# An antibody Fv against a helix-and-strand face of a plant dehydrogenase

The surface covered by the binder combined a hydrophobic patch, where strands met a helix, with a scattering of acidic side chains. It belonged to a (+)-neomenthol dehydrogenase-like protein from rosids, and the sequence used may represent just one domain.

Target: MGETAKRYAVVTGANKGIGFEIVKQLASAGIKVVLTARDEKRGLHALQTLKTYGLSDFVAFHQLDVADDASVASLADFVKSQFGKLDILV

Starting Fv: VH: EVQLLESGGGLVQPGGSLRLSCAASGFTFSKYAMSWVRQAPGKGLEWVSSIRGGGDGTYYADSVKGRFTISRDNSKNTLYLQMNSLRAEDTAVYYCARLVLSQFASSDAEHVWGQGTTVTVSS VL: QAVLTQPASLSASPGASASLTCTLRSGISVSYRHIYWYQQKPGSPPQYLLRYYSDSYKQQGSGVPSRFSGSKDASANAGILLISGLQSEDEADYYCMILHGGGVVFGGGTKLTVL

All structures were predicted and all effects came from comparing computed interfaces, so nothing was measured. Numbering runs sequentially along each chain rather than following an antibody scheme.

At the start, heavy CDR3 lay across the hydrophobic patch, with heavy CDR2 at the end of the adjoining helix. Light CDR1 and CDR3 met that helix around target Asp77, while light CDR2 reached a second helix bearing target Glu40 and Leu44. Each variant was made from the best design so far.

## Along the Asp77 helix

The first variant put threonine in place of light Tyr32. The tyrosine lay against target Gln63, Ala70, Ser71 and Ser74 and hydrogen-bonded to Asp68, while its backbone bonded to target His62. The swap was strongly disfavored by the calculation, and no reliable pose emerged. Threonine was probably too short to cover the surface that the ring had spanned.

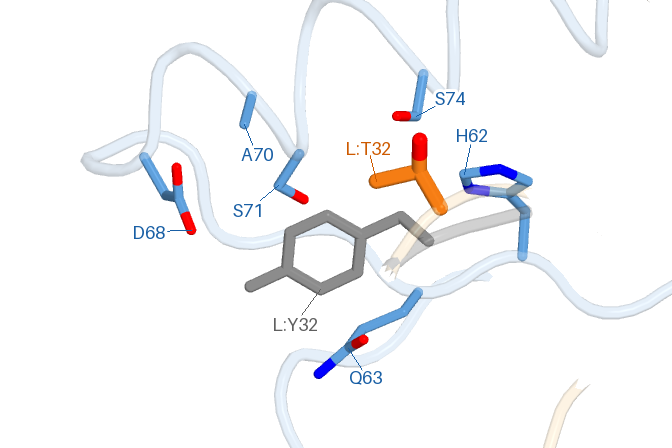
Threonine (orange) in place of light Tyr32 (gray), overlaid on the earlier pose, with target His62, Gln63, Asp68, Ala70, Ser71 and Ser74 in blue. Here and below, any dashes link polar atoms that lie close in one sampled model; the description keeps to bonds found in a majority of the models.

Next came asparagine in place of heavy Arg52, with arginine in place of light Gly102. Arg52 rested on target Phe83 and bonded to its backbone, whereas Gly102 only grazed target Lys80 and Ser81. Predicted affinity was essentially unchanged, and the pair was not kept. Asn52 lost the hold on Phe83, and Arg102 made no firmer contact than glycine. New hydrogen bonds elsewhere, including one from heavy Tyr59 to the target Gln82 backbone, may have offset the losses.

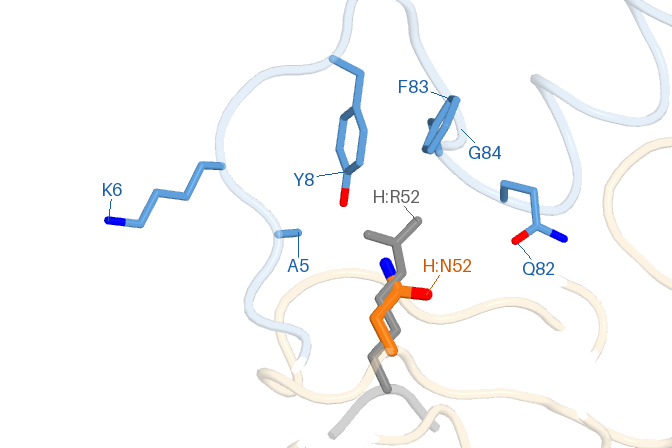
Asparagine in place of heavy Arg52, near target Tyr8, Gln82, Phe83 and Gly84.

Another variant combined isoleucine in place of heavy Leu101 with alanine in place of heavy Ser102. The leucine's backbone bonded to target Gln82, which the serine just brushed. The swaps were predicted to be harmless but no improvement, and were set aside. Ile101 had no stable contact, while Ala102 settled against target Phe78 and Gln82, apparently a roughly even exchange.

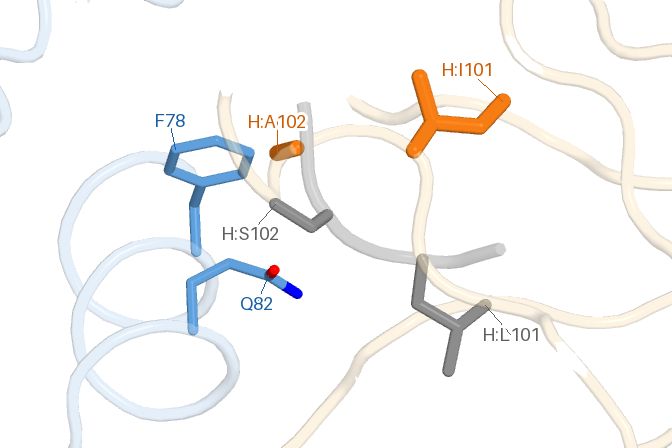
Isoleucine and alanine in place of heavy Leu101 and Ser102, beside target Phe78 and Gln82.

Proline was then tried in place of light Arg33, which formed a salt bridge with target Asp77. This was a far poorer predicted binder and could not be placed with confidence. Proline has no charge to offer the aspartate and also constrains the backbone, so either effect could have been responsible.

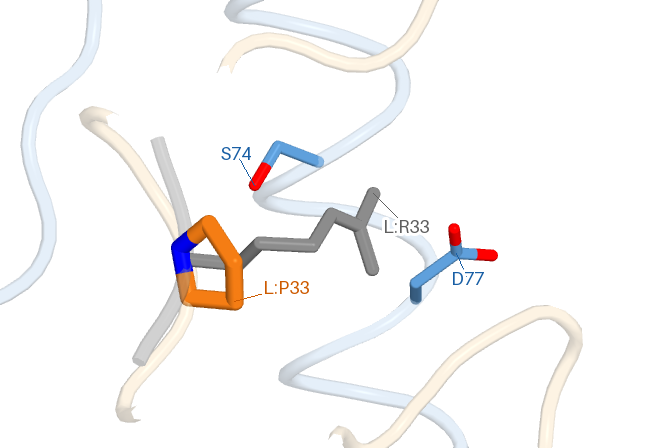
Proline in place of light Arg33, with target Ser74 and Asp77.

Asparagine went in place of light His100, which leaned on the same target aspartate and hydrogen-bonded to it. Predicted affinity fell, though less steeply than with proline. The pose was uncertain, leaving no contacts to show why asparagine was a poor fit.

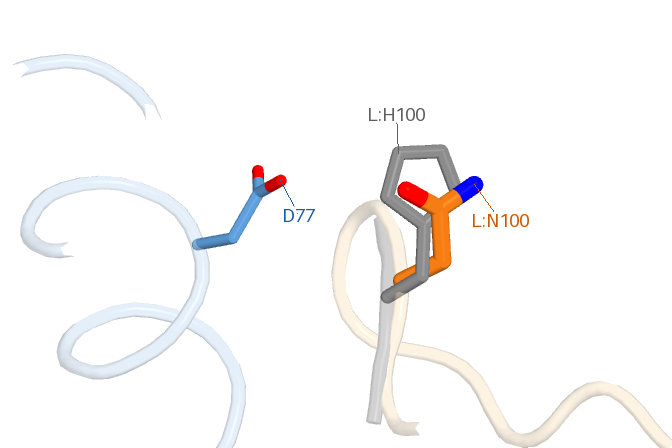
Asparagine in place of light His100, beside target Asp77.

## The CDR2 and CDR3 loops of both chains

Glutamine in place of heavy Glu110 neutralized a side chain that had no consistent contact with the target. The swap was predicted to be tolerated, without benefit, and the starting design stood. Glutamine found no partner either, suggesting that this charge mattered little to the interface.

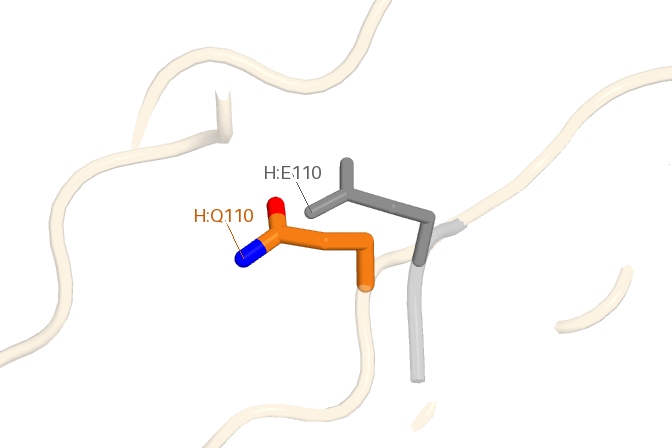
Glutamine in place of heavy Glu110, with no target residue near enough to show.

The next variant carried tyrosine in place of heavy Asp56 and valine in place of light Tyr57. The aspartate skimmed target Lys6, and Tyr57 sat against target Leu44. Together the swaps were predicted to be very damaging, and no dependable pose was found. Valine may have fallen short of the leucine, or the new tyrosine may have crowded its surroundings; the pair could not distinguish these possibilities.

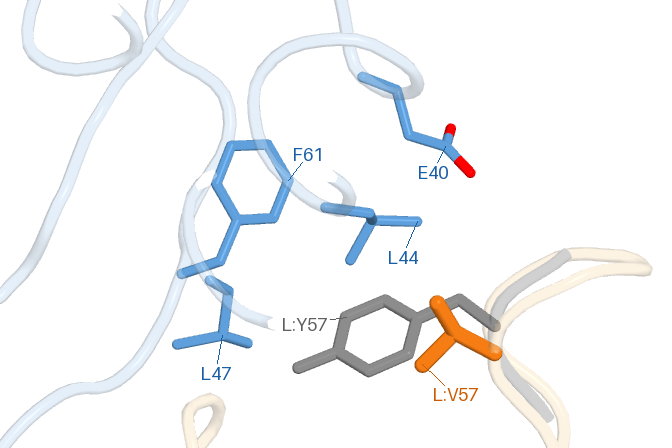
Valine in place of light Tyr57, overlaid on the earlier pose, with target Glu40, Leu44, Leu47 and Phe61.

Asparagine in place of heavy Arg52 returned, now with alanine in place of light Ser54. The old side chains hydrogen-bonded to the target's Phe83 backbone and Glu40, respectively. The calculation had no real preference, and neither swap was retained. Both new residues made only glancing contacts, but light Tyr53 now met target Phe61 and light Tyr57 met target Leu47. That extra packing may have compensated for the missing bonds.

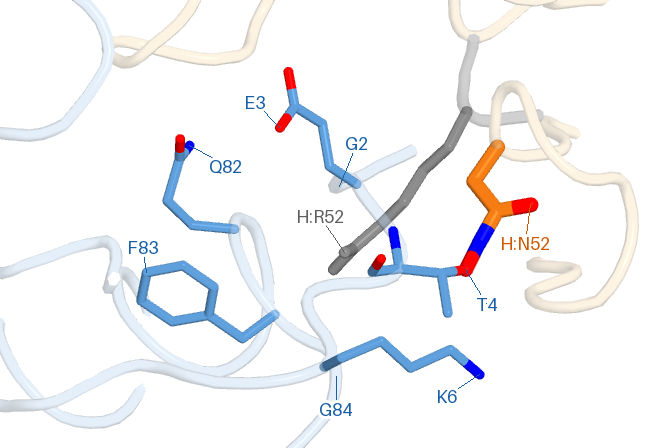
Asparagine in place of heavy Arg52, near target Gly2, Glu3, Thr4 and Phe83.

Arginine in place of heavy Ala105 was paired with alanine in place of light His100. Ala105 scarcely reached target Asp57, while His100 bonded to target Asp77. Predicted affinity held level, so the starting design remained. Arg105 formed a salt bridge with Asp57, and Ala100 nearly lost touch with Asp77. Either the new bridge balanced that loss, or alanine was easier to accommodate there than asparagine had been.

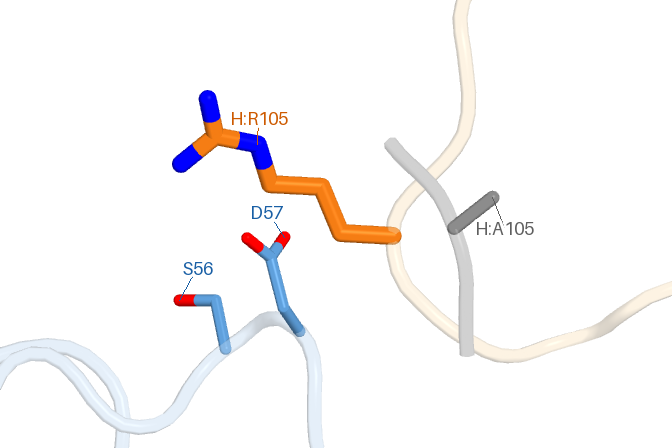
Arginine in place of heavy Ala105, with target Ser56 and Asp57.

Then came tryptophan in place of heavy Arg52 and isoleucine in place of heavy Phe104. Both old residues contacted target Phe83, and Phe104 also nestled among target Lys32, Val33 and Asp57 through Ala60. Predicted affinity fell sharply, with no trustworthy pose. Losing such an extensively packed ring was a plausible cause, although the bulky tryptophan could also have contributed.

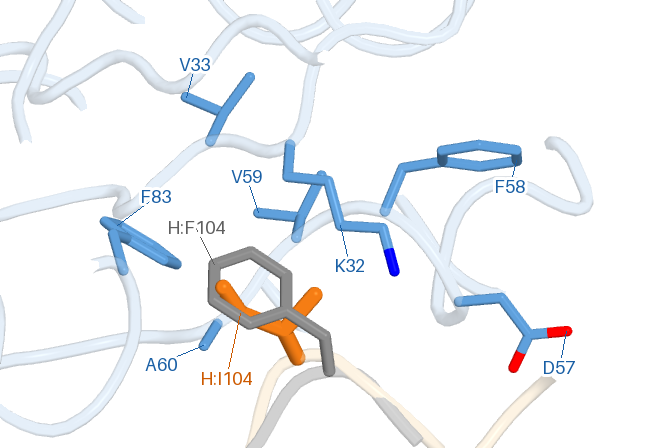
Isoleucine in place of heavy Phe104, among target Lys32, Val33, Asp57 through Ala60, and Phe83.

## The light chain across the two helices

Lysine in place of light Arg33 was combined with alanine in place of light Ser54. The arginine paired with target Asp77, and the serine bonded to target Glu40. This was a better predicted binder and became the best design so far. Lys33 preserved the salt bridge, while Ala54 only brushed target Glu40 and Leu44.

As in the earlier Ala54 variant, light Tyr53 reached target Phe61 and light Tyr57 reached target Leu47. This time Tyr57 also bonded to the Phe61 backbone. Alanine may have let its loop settle closer, but neither swap was tested alone, and both went forward.

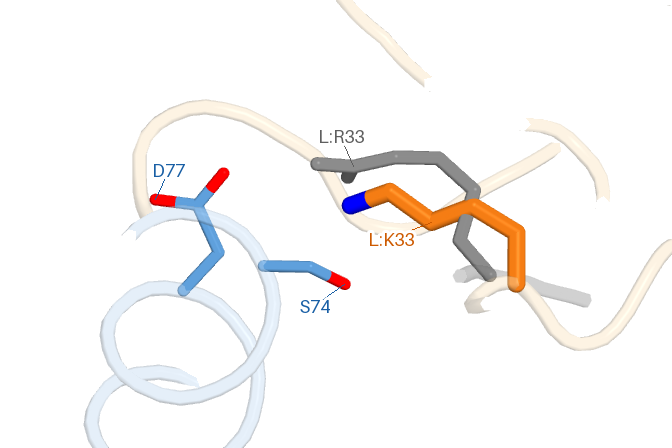
Lysine in place of light Arg33, with target Ser74 and Asp77.

On that background, asparagine went in place of light Tyr57, which now lay against target Leu44, Leu47 and Phe61 and bonded to the Phe61 backbone. The swap was predicted to be very harmful and left the pose unresolved. A small polar side chain probably could neither cover this hydrophobic surface nor reach the backbone, and a need for reach would also fit the earlier valine variant.

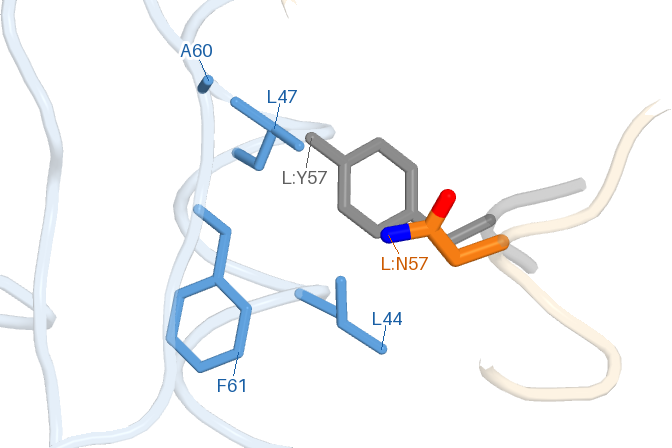
Asparagine in place of light Tyr57, facing target Leu44, Leu47, Ala60 and Phe61.

## The heavy chain around Phe78 and Phe83

Tyrosine was tried in place of heavy Gln103, which touched target Phe78 and bonded through its backbone to target Gln82. Predicted affinity rose, and the swap was carried forward. Tyr103 kept both contacts and added packing against Gln82, so the ring probably suited this partly nonpolar site better than an amide. Farther away, light Tyr53 left target Phe61 and bonded to Glu40, and the light Ser56 backbone bonded to target Gln48.

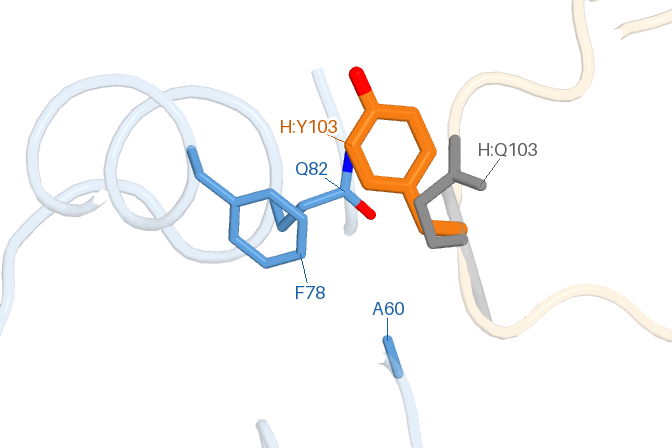
Tyrosine in place of heavy Gln103, with target Ala60, Phe78 and Gln82.

The following variant put leucine in place of that heavy Tyr103, packed against target Phe78 and Gln82, and lysine in place of light Ser31, which grazed target Glu40. It was favored by the calculation and became the best design so far. Leu103 retained the tyrosine's contacts and also reached target Ala60, while light Tyr53 gained contact with target Leu44. Lys31 still only grazed Glu40. A snugger hydrophobic fit and longer-range charge attraction were both plausible, so neither swap could take sole credit.

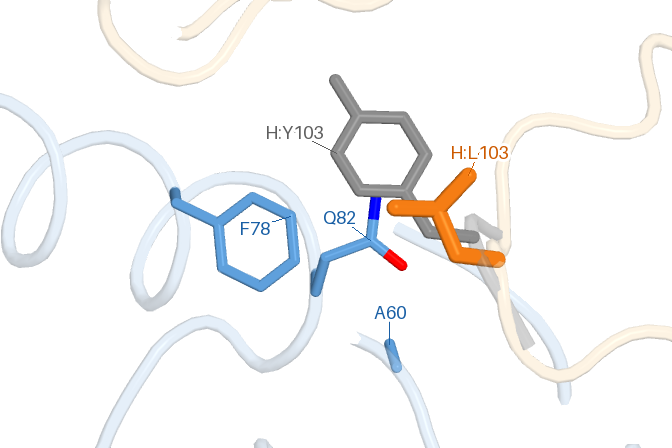
Leucine in place of heavy Tyr103, with target Ala60, Phe78 and Gln82.

Lysine then went in place of heavy Arg52, which still bonded to the target Phe83 backbone. The swap was predicted to be neutral and was not adopted. Lysine made the same bond, although the pose shifted and heavy Leu103 slipped off target Ala60. Either long, basic side chain seemed able to serve here.

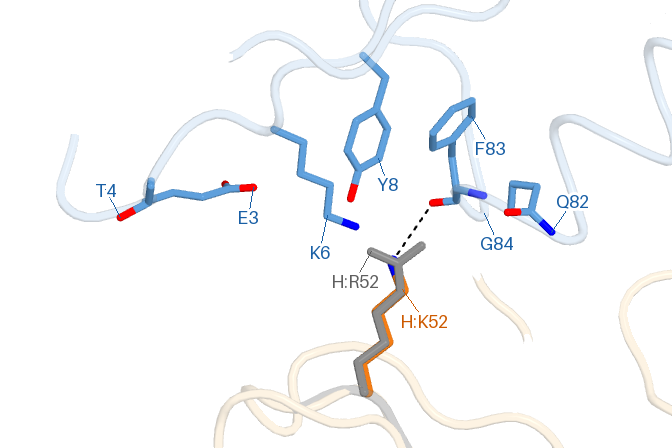
Lysine in place of heavy Arg52, near target Lys6, Tyr8, Gln82 and Phe83.

Glutamate was tried in place of heavy Leu103, which contacted target Ala60, Phe78 and Gln82. The calculation strongly disfavored it. Glu103 kept the packing against Phe78 and Gln82 and the backbone bond but missed Ala60, and light Tyr53 lost contacts too. Glutamine and tyrosine had also missed Ala60, so the likelier cost was holding a negative charge against a nonpolar surface.

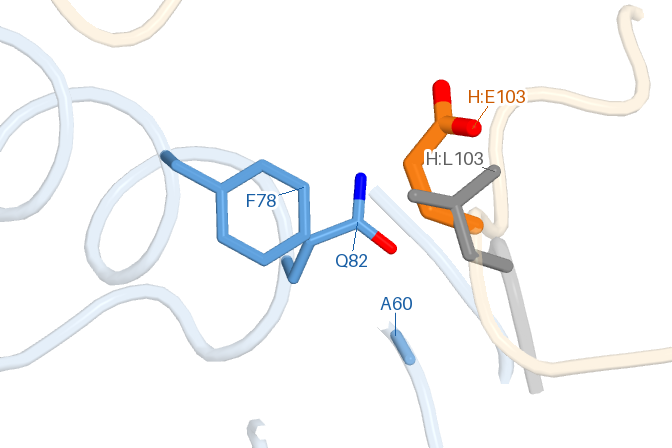
Glutamate in place of heavy Leu103, with target Ala60, Phe78 and Gln82.

## Light CDR2 at Glu40

Leucine went in place of light Tyr53, which hydrogen-bonded to target Glu40 and rested on it and Leu44. Predicted affinity stayed about the same, and tyrosine was retained. Leu53 hardly reached Glu40, and heavy Leu103 lost target Ala60. The contacts did not explain why these losses cost so little.

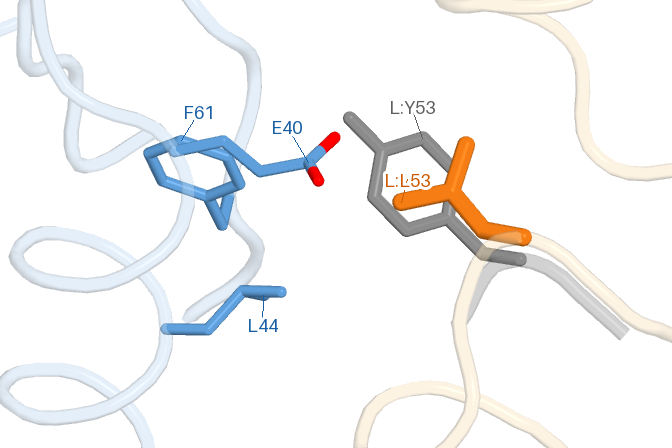
Leucine in place of light Tyr53, near target Glu40, Leu44 and Phe61.

## The whole interface

The best design overall carried heavy Leu103 with light Lys31, Lys33 and Ala54. It was a far better predicted binder than the start, with a confidently modelled interface.

Final Fv: VH: EVQLLESGGGLVQPGGSLRLSCAASGFTFSKYAMSWVRQAPGKGLEWVSSIRGGGDGTYYADSVKGRFTISRDNSKNTLYLQMNSLRAEDTAVYYCARLVLSLFASSDAEHVWGQGTTVTVSS VL: QAVLTQPASLSASPGASASLTCTLRSGISVKYKHIYWYQQKPGSPPQYLLRYYADSYKQQGSGVPSRFSGSKDASANAGILLISGLQSEDEADYYCMILHGGGVVFGGGTKLTVL

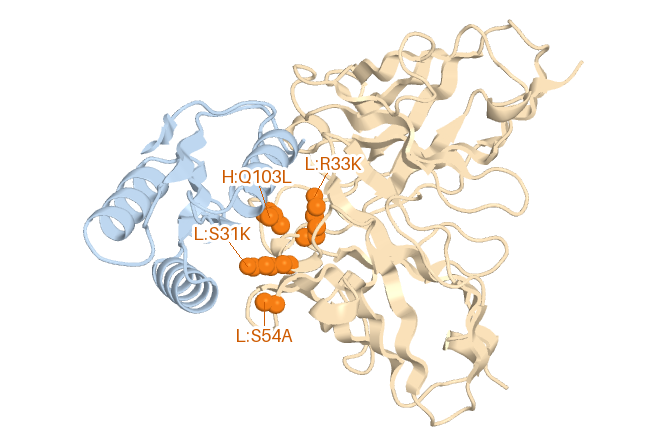
The final complex, with the target pale blue, the binder pale orange and the side chains that differ from the start as orange spheres.

On the heavy side, the predictions favored a hydrophobic residue at position 103 against target Ala60, Phe78 and Gln82, with leucine in the best design. They also supported keeping Phe104 against the strands, although it was never changed alone. On the light side, they favored Tyr32 spanning the region from target His62 to Ser74, Tyr57 covering target Leu44, Leu47 and Phe61, and a positive side chain at position 33 facing target Asp77.

Heavy positions 52 and 110 and light position 53 allowed more freedom, and a gained or lost hydrogen bond was by itself a poor guide to predicted affinity. The predictions argued against shrinking light Tyr32 or Tyr57, placing proline at light 33 or asparagine at light 100, and bringing a negative charge to heavy 103.